# Fitting a minibinder to a glutamate synthase domain

A leucine on one of the target's loops sits beneath a helix of the starting binder, with a strand and a partly aromatic helical patch completing the site. The target is the glutamate synthase alpha subunit C-terminal domain-containing protein from a Candidatus Bathyarchaeota archaeon, possibly just one domain of it.

Target sequence: MQKNAGNRLGASMTGGKIIVSGVVDELMPTFTVDAMKKKTKVDDTFKAEGPFYVFLGDLAENGNGKLFISKANNPQLTKYDKFL

Starting minibinder, 73 residues: SMLEAVEELVEREGADFEIYEDEDLGAFSGPRLVIFLKSKKTGKVLQLPASNLSSEERKRTLKTAKNFIRRVQ

This is the structural model for those sequences.
């Protein structure tokens, strides 16, 4: 069984950033694909290497949170490329 | 149906959106039918579940769609 990076990843998220370098088993339908990013800032001294799919939500909460999800470790997400 | 409900929502909001059904292309477990709600103005897209929704899931899905429509307008 693969590690689940969050069955409810980003649930009720109103803002901020969550970075998932591992595998995501399920993405909530309250998040929309927003962008592809090569890197994302973790702190003042370190950026996590991507590429990352960026998802915006939780839209049920009218949120402005962003999920950065590893493309390399989540090949099932390449189907979103046509929307980017 | 969810498709009819989303179509009514888009019409009520007076928004210029493309709406169509297709198979699940995301991180969802297993194949499932989804609704694509795409802004003609911005190209932004939201995927919504189309079937097998509880009453609460349906309500939350429509709330999500409404918030998305208003955000990208």
């Amino acid at each position: 069984m693969q590690k689940n990076a969050g069955n409810r990843l980003g649930a009720s998220m109103t803002g901020g950033k969550i970075i998932v370098s591992g595998v995501v088993d399920e993405l909530m339908p309250t998040f929309t694909v927003d962008a592809m990013k090569k890197k994302t800032k973790v702190d003042d001294t370190f950026k996590a290497e991507g590429p990352f799919y960026v998802f915006l939500g939780d839209l049920a909460e009218n949120g402005n949170g962003k999920l950065f999800i590893s493309k390399a470790n989540n090949p099932q997400l390449t189907k979103y490329d046509k929307f980017l | 149906s969810m498709l009819e409900a989303v179509e009514e929502l888009v019409e009520r909001e007076g928004a210029d959106f493309e709406i169509y059904e297709d198979e699940d292309l995301g991180a969802f477990s297993g194949p499932r039918l989804v609704i694509f709600l795409k802004s003609k103005k911005t190209g932004k897209v939201l995927q919504l579940p189309a079937s097998n929704l509880s009453s609460e899931e349906r309500k939350r899905t429509l709330k999500t769609a409404k918030n998305f429509i208003r955000r990208v307008q």

Nothing here is measured: structures and binding effects are all computational predictions. Each mutant carries swaps in the binder and is compared with its parent, the best design so far, which I call the incumbent.

## The binder's loop and third strand

L25M/L48A/F68Y is predicted to impair binding. In the binder's loop, Met25 loses leucine's packing against target Lys79, while Ala48 on the third strand gives up a glancing contact with target Pro29. Tyr68, on the binder's second helix, still meets target Thr32 and Leu59. Lost packing may explain the result, but no swap is isolated.

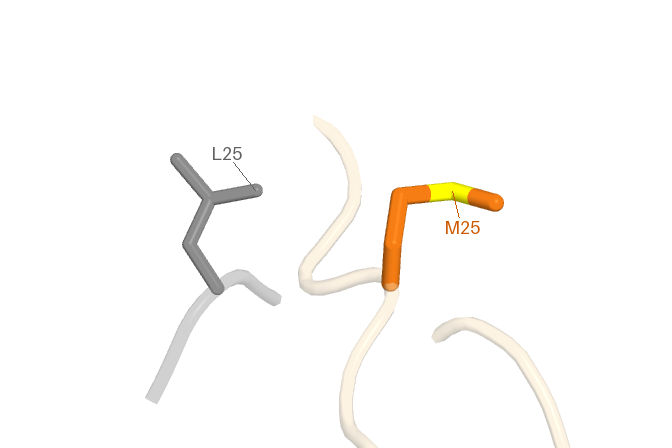
L25M, with the old side chain gray and the new one orange; target residues, blue in other close-ups, are too distant to draw. Only one of the repeated predictions is pictured each time, with dashes for its possible hydrogen bonds; the text goes by what most predictions agree on, which may be fewer bonds.

For K44Y, the predicted effect is strongly negative. Lys44, on the binder's third strand, forms a salt bridge with target Asp34 and hydrogen-bonds to its backbone. Tyrosine lacks the complementary charge, a plausible cause, although the mutant cannot be placed reliably on the target.

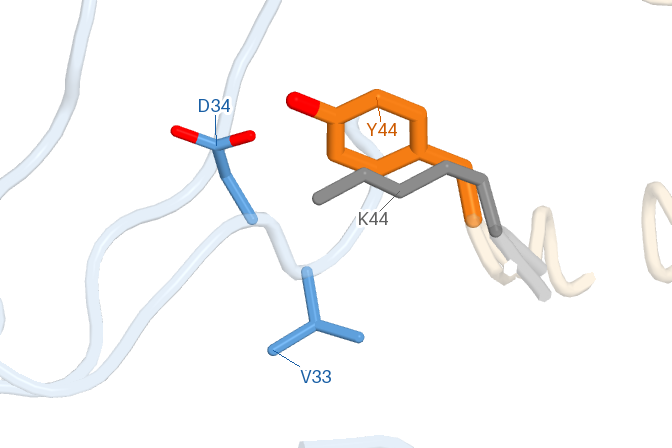
K44Y laid onto the earlier pose, beside target Val33 and Asp34.

G26S leaves predicted binding essentially unchanged, and the incumbent stays. The binder's loop glycine only grazes target Gln76 and Tyr80, and serine finds no lasting partner, so little seems to be at stake.

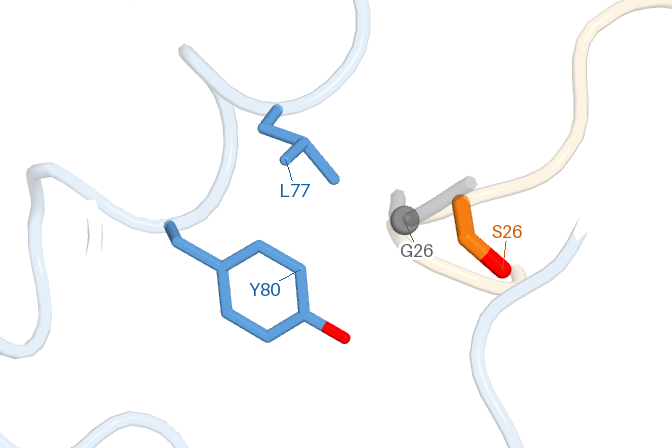
G26S with target Leu77 and Tyr80.

F28Y/P49V/R71T is predicted to impair binding severely, leaving no trustworthy bound model. In the incumbent, loop residue Phe28 has no regular partner and strand residue Pro49 rests on target Pro29. The binder's helical Arg71 lies against target Leu56 and Leu59 and hydrogen-bonds to Asn62, Gly63 and Asn64. Threonine is probably too short for that job, though the other swaps may contribute.

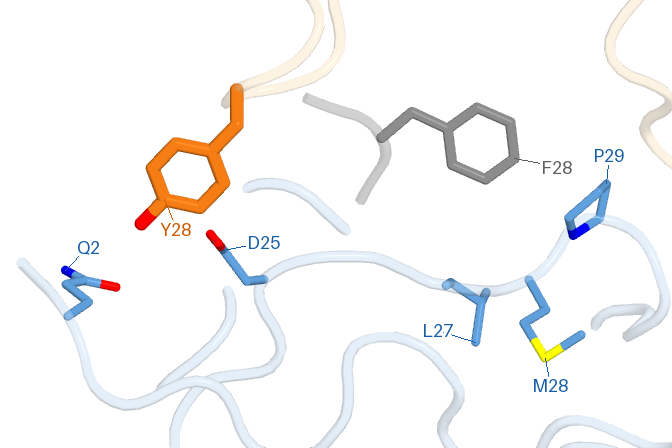
F28Y laid onto the earlier pose, near target Asp25, Leu27, Met28 and Pro29.

## Around target Leu59 and Pro29

T64A has a large positive predicted effect and becomes the incumbent. On the binder's second helix, Ala64 keeps threonine's contacts with target Thr30 and Leu59 and adds Ala60. Alanine is smaller and favors helices, so it may let this one seat more snugly.

Farther away, binder Ala27 gains a backbone-to-backbone hydrogen bond with target Leu27 and packs against that leucine and Tyr80. In exchange, binder Lys44 and Lys63 lose hydrogen bonds to the target backbone, and binder Arg71 leaves target Leu56.

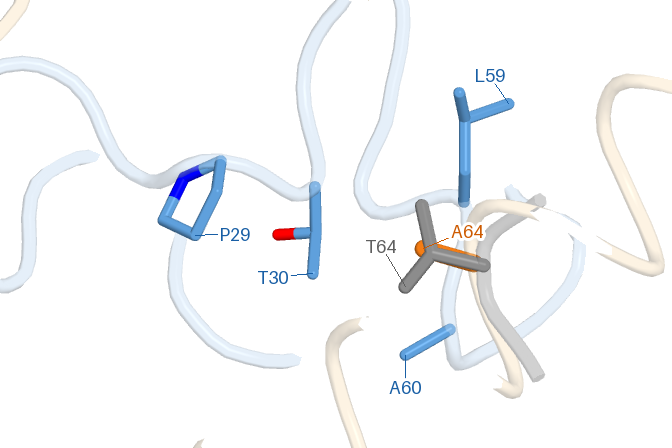
T64A among target Pro29, Thr30, Leu59 and Ala60.

Adding T42K/L48F/S51D is predicted to improve binding, and all three swaps are carried forward. Binder loop positions 42 and 51 have no stable target contact before or after, and Phe48 on the strand only brushes target Pro29, as leucine does. Elsewhere, binder Gln47 gains a hydrogen bond to target Tyr80, while binder Leu46 and Pro49 lose packing with target Leu59 and Pro29, respectively. The swapped residues' own contacts do not explain the gain.

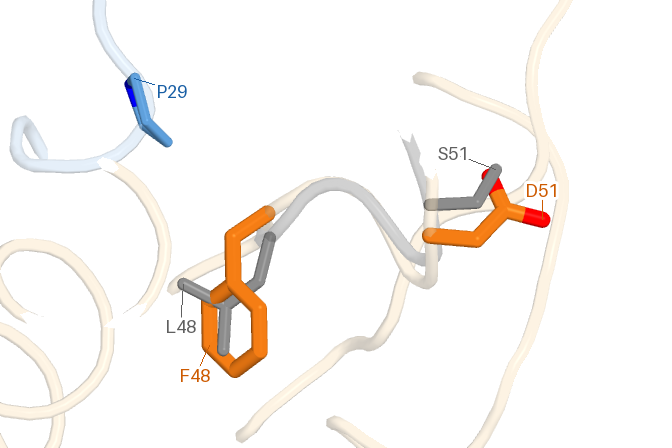
L48F and S51D with target Pro29.

With N67D, the predicted effect is sharply negative. Asn67 on the binder's helix hydrogen-bonds to the backbone of target Leu59 and leans on Asn62; aspartate keeps neither contact. The pose shifts, and binder Ala27 lets go of target Leu27. A likely reason is that aspartate, despite its similar shape, trades a hydrogen-bond donor for a negative charge.

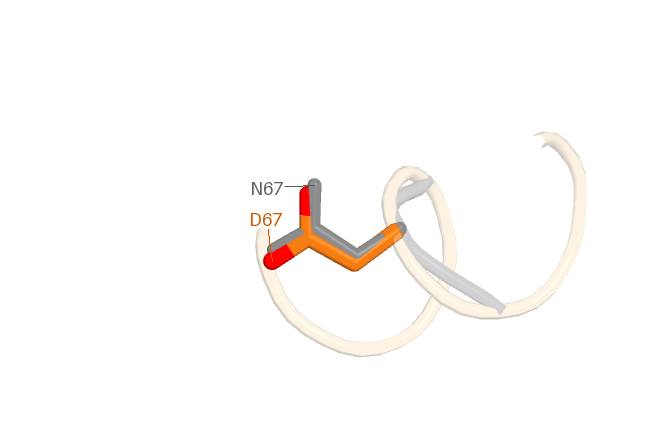
N67D, with the old binder laid onto the new pose and no target residue near enough to draw.

F68R is predicted to impair binding greatly. Phe68, next along the binder's helix, covers target Thr32 and Leu59, whereas the mutant has no dependable placement. A flexible, charged arginine is presumably a poor substitute for a ring on this largely nonpolar surface.

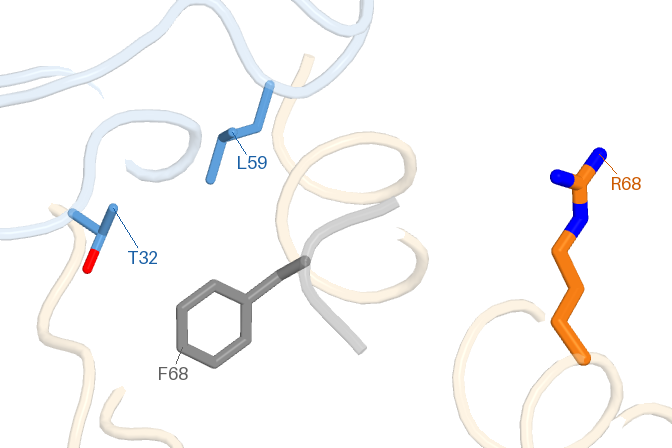
F68R laid onto the earlier pose, next to target Thr32 and Leu59.

## The target's helical patch and its neighbors

The predicted effect of Q47K is negative. On the binder's third strand, lysine still touches target Tyr80 but loses glutamine's hydrogen bond to it. Binder Glu23 also loses its salt bridge to target Lys79, and binder Leu25 comes off target Tyr80 and Phe83. A neutral amide seems the better partner for this tyrosine.

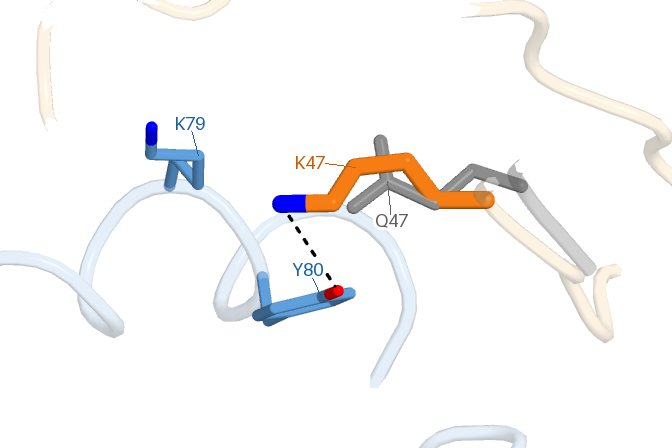
Q47K beside target Lys79 and Tyr80.

K38F/A64L/R71M is predicted to impair binding heavily, and no credible complex emerges. Lys38, on the binder's second strand, only skims target Phe83 in the incumbent. On the binder's helix, leucine may crowd the space that Ala64 fits, and methionine cannot reproduce Arg71's hydrogen bonds to the target loop. Their shares of the loss cannot be separated.

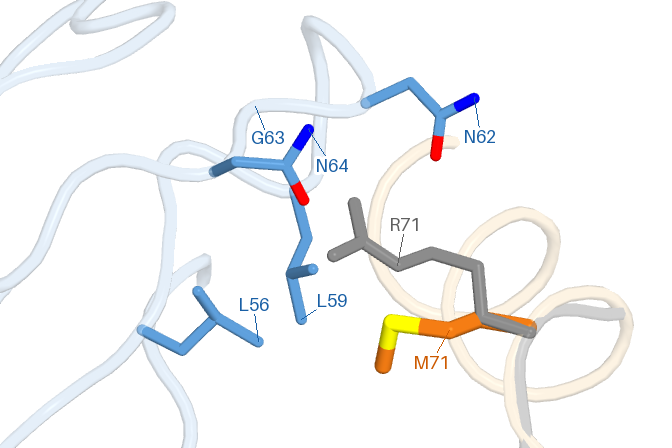
R71M laid onto the earlier pose, with target Leu56, Leu59, Asn62, Gly63 and Asn64.

L25Y has a negative predicted effect. The binder's loop leucine nestles against target Lys79, Tyr80 and Phe83, but tyrosine retains only Lys79, and binder Glu23 loses its salt bridge. A branched aliphatic side chain apparently fits this patch better than a long, flat ring.

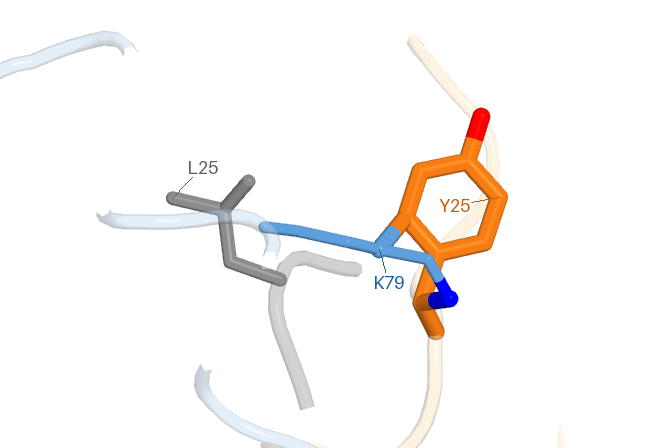
L25Y near target Lys79, with the old binder laid onto the new pose.

For G26A/A27S/F48W, the predicted effect is strongly negative. In the binder's loop, Ala26 makes only faint contacts, and Ser27 loses alanine's backbone bond to target Leu27 along with its packing on Leu27 and Tyr80. Binder Trp48 remains at the fringe of target Pro29. Serine has the same backbone groups as alanine, so the loop has probably rearranged, which would fit binder Phe28 moving from target Pro29 to Gln76.

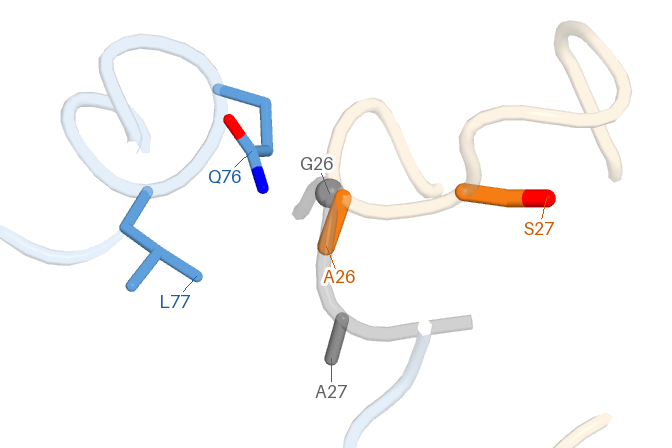
A27S and G26A near target Gln76 and Leu77, with the old binder laid onto the new pose.

## Along the target's strand and out to either side

V45G is predicted to impair binding. Glycine preserves the backbone hydrogen bond from the binder's third strand to target Thr32, but has no side chain to replace valine against target Phe83. Binder Leu25 also slips off target Tyr80 and Phe83, suggesting that valine supports a shared hydrophobic cluster.

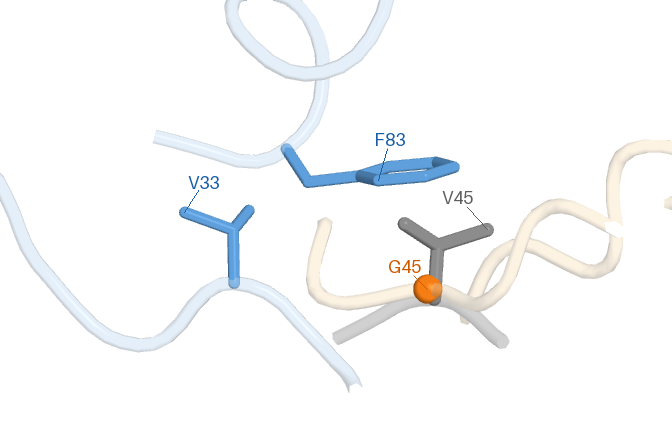
V45G with target Val33 and Phe83.

A large negative effect is predicted for L25D/V45W/L46S. Asp25 in the binder's loop keeps just a trace of contact with target Lys79. On the binder's strand, Trp45 reaches target Phe83 but loses the backbone bond to Thr32, while Ser46 hydrogen-bonds to that threonine instead of packing against it. Charge in a nonpolar patch and bulk on the strand could both contribute.

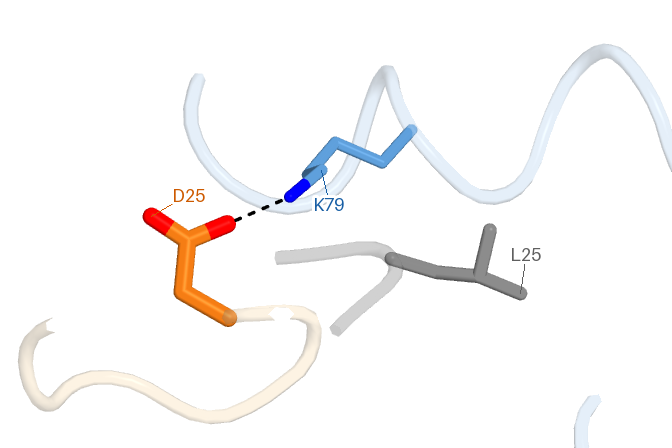
L25D near target Lys79, with the old binder laid onto the new pose.

F28N/A64L/N67L is predicted to impair binding drastically, and its bound arrangement is uncertain. The binder's loop loses the ring that rests on target Pro29. Its helix gains bulk facing target Thr30 and Ala60 and loses the amide that bonds to the backbone of target Leu59. Any of these could matter.

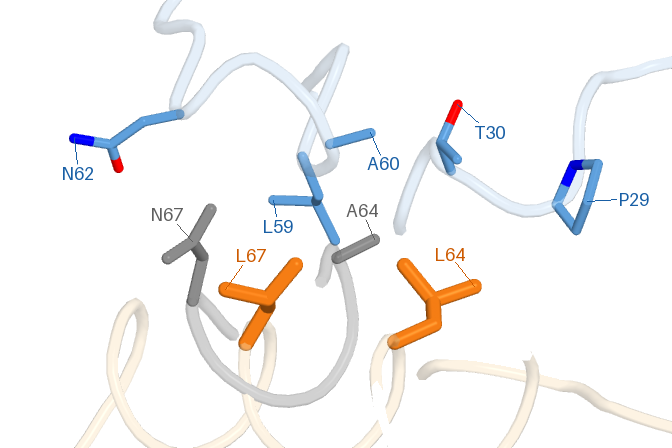
A64L and N67L with target Pro29, Thr30, Leu59, Ala60 and Asn62.

With L25Y/V45N/A64Y, the predicted effect is very negative, and no convincing pose remains. Binder Tyr25 is unfavorable even alone, and Asn45 puts a polar group where valine meets target Phe83. Binder Tyr64 probably needs more room than the target offers beside Leu59.

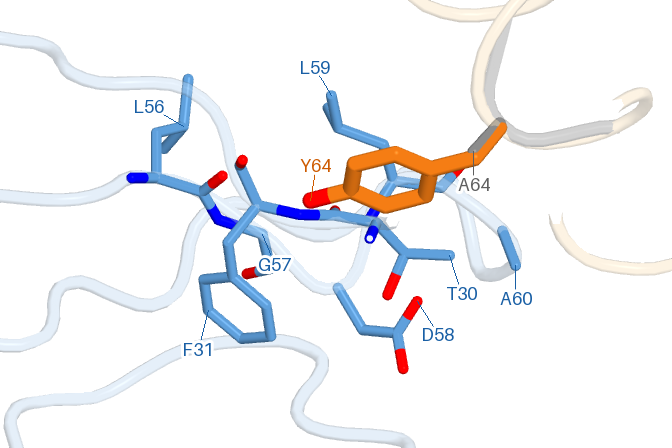
A64Y laid onto the earlier pose, near target residues including Thr30, Leu59 and Ala60.

E23P/L25A/Q47L is predicted to impair binding. Pro23, on the binder's first strand, loses the salt bridge to target Lys79, which the shortened binder Ala25 now hardly reaches. Binder Leu47 touches target Tyr80 without hydrogen-bonding to it. Each swap removes an interaction with the same patch, so the cost may be shared.

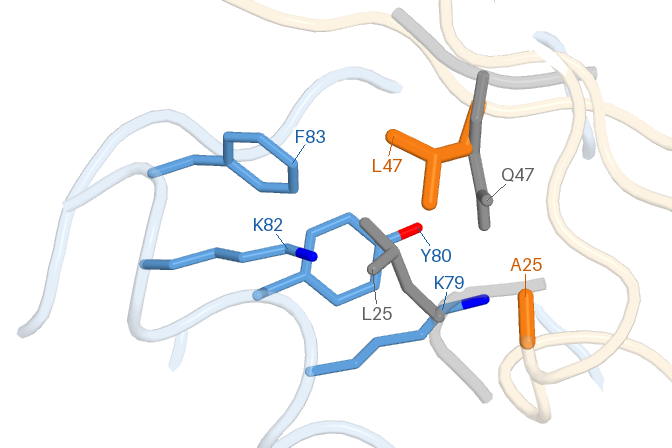
L25A and Q47L with target Lys79, Tyr80, Lys82 and Phe83.

## What this target wants

The best design overall is T42K/L48F/S51D/T64A, with a confidently modelled interface and much better predicted binding than the start.

Its sequence: SMLEAVEELVEREGADFEIYEDEDLGAFSGPRLVIFLKSKKKGKVLQFPADNLSSEERKRTLKAAKNFIRRVQ

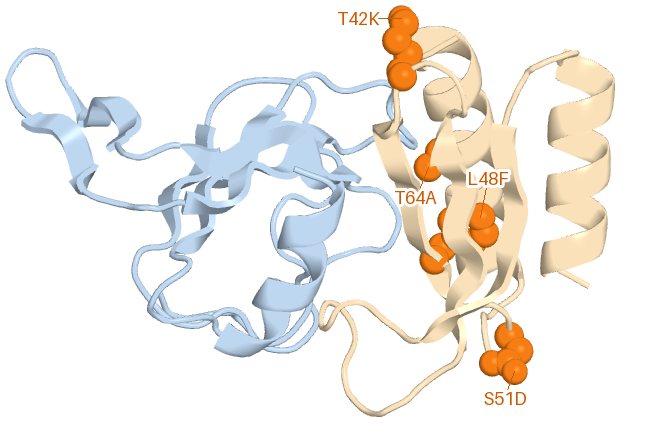
The whole complex, with the target pale blue, the binder pale orange and side chains that differ from the start as orange spheres.

Around target Leu59, the predictions favor a binder helix with a small alanine at 64, a neutral amide at 67 and a nonpolar ring at 68. Binder Arg71 hydrogen-bonds along the same loop, though it is only ever swapped in combination. Binder Arg60, never varied, pairs with target Asp58 and Glu61.

Across the site, they favor aliphatic side chains at binder positions 25 and 45 against target Phe83, and binder Gln47 bonded to target Tyr80. The best model also pairs binder Glu23 with target Lys79, and ties the backbones of binder Ala27 and Val45 to target Leu27 and Thr32.

Single swaps argue against giving the binder Asp67, Arg68, Lys47, Gly45, or tyrosine at 25 or 44. Bulk at 64 and changes that dislodge binder Ala27 also look unfavorable in the predictions, although neither is tested in isolation.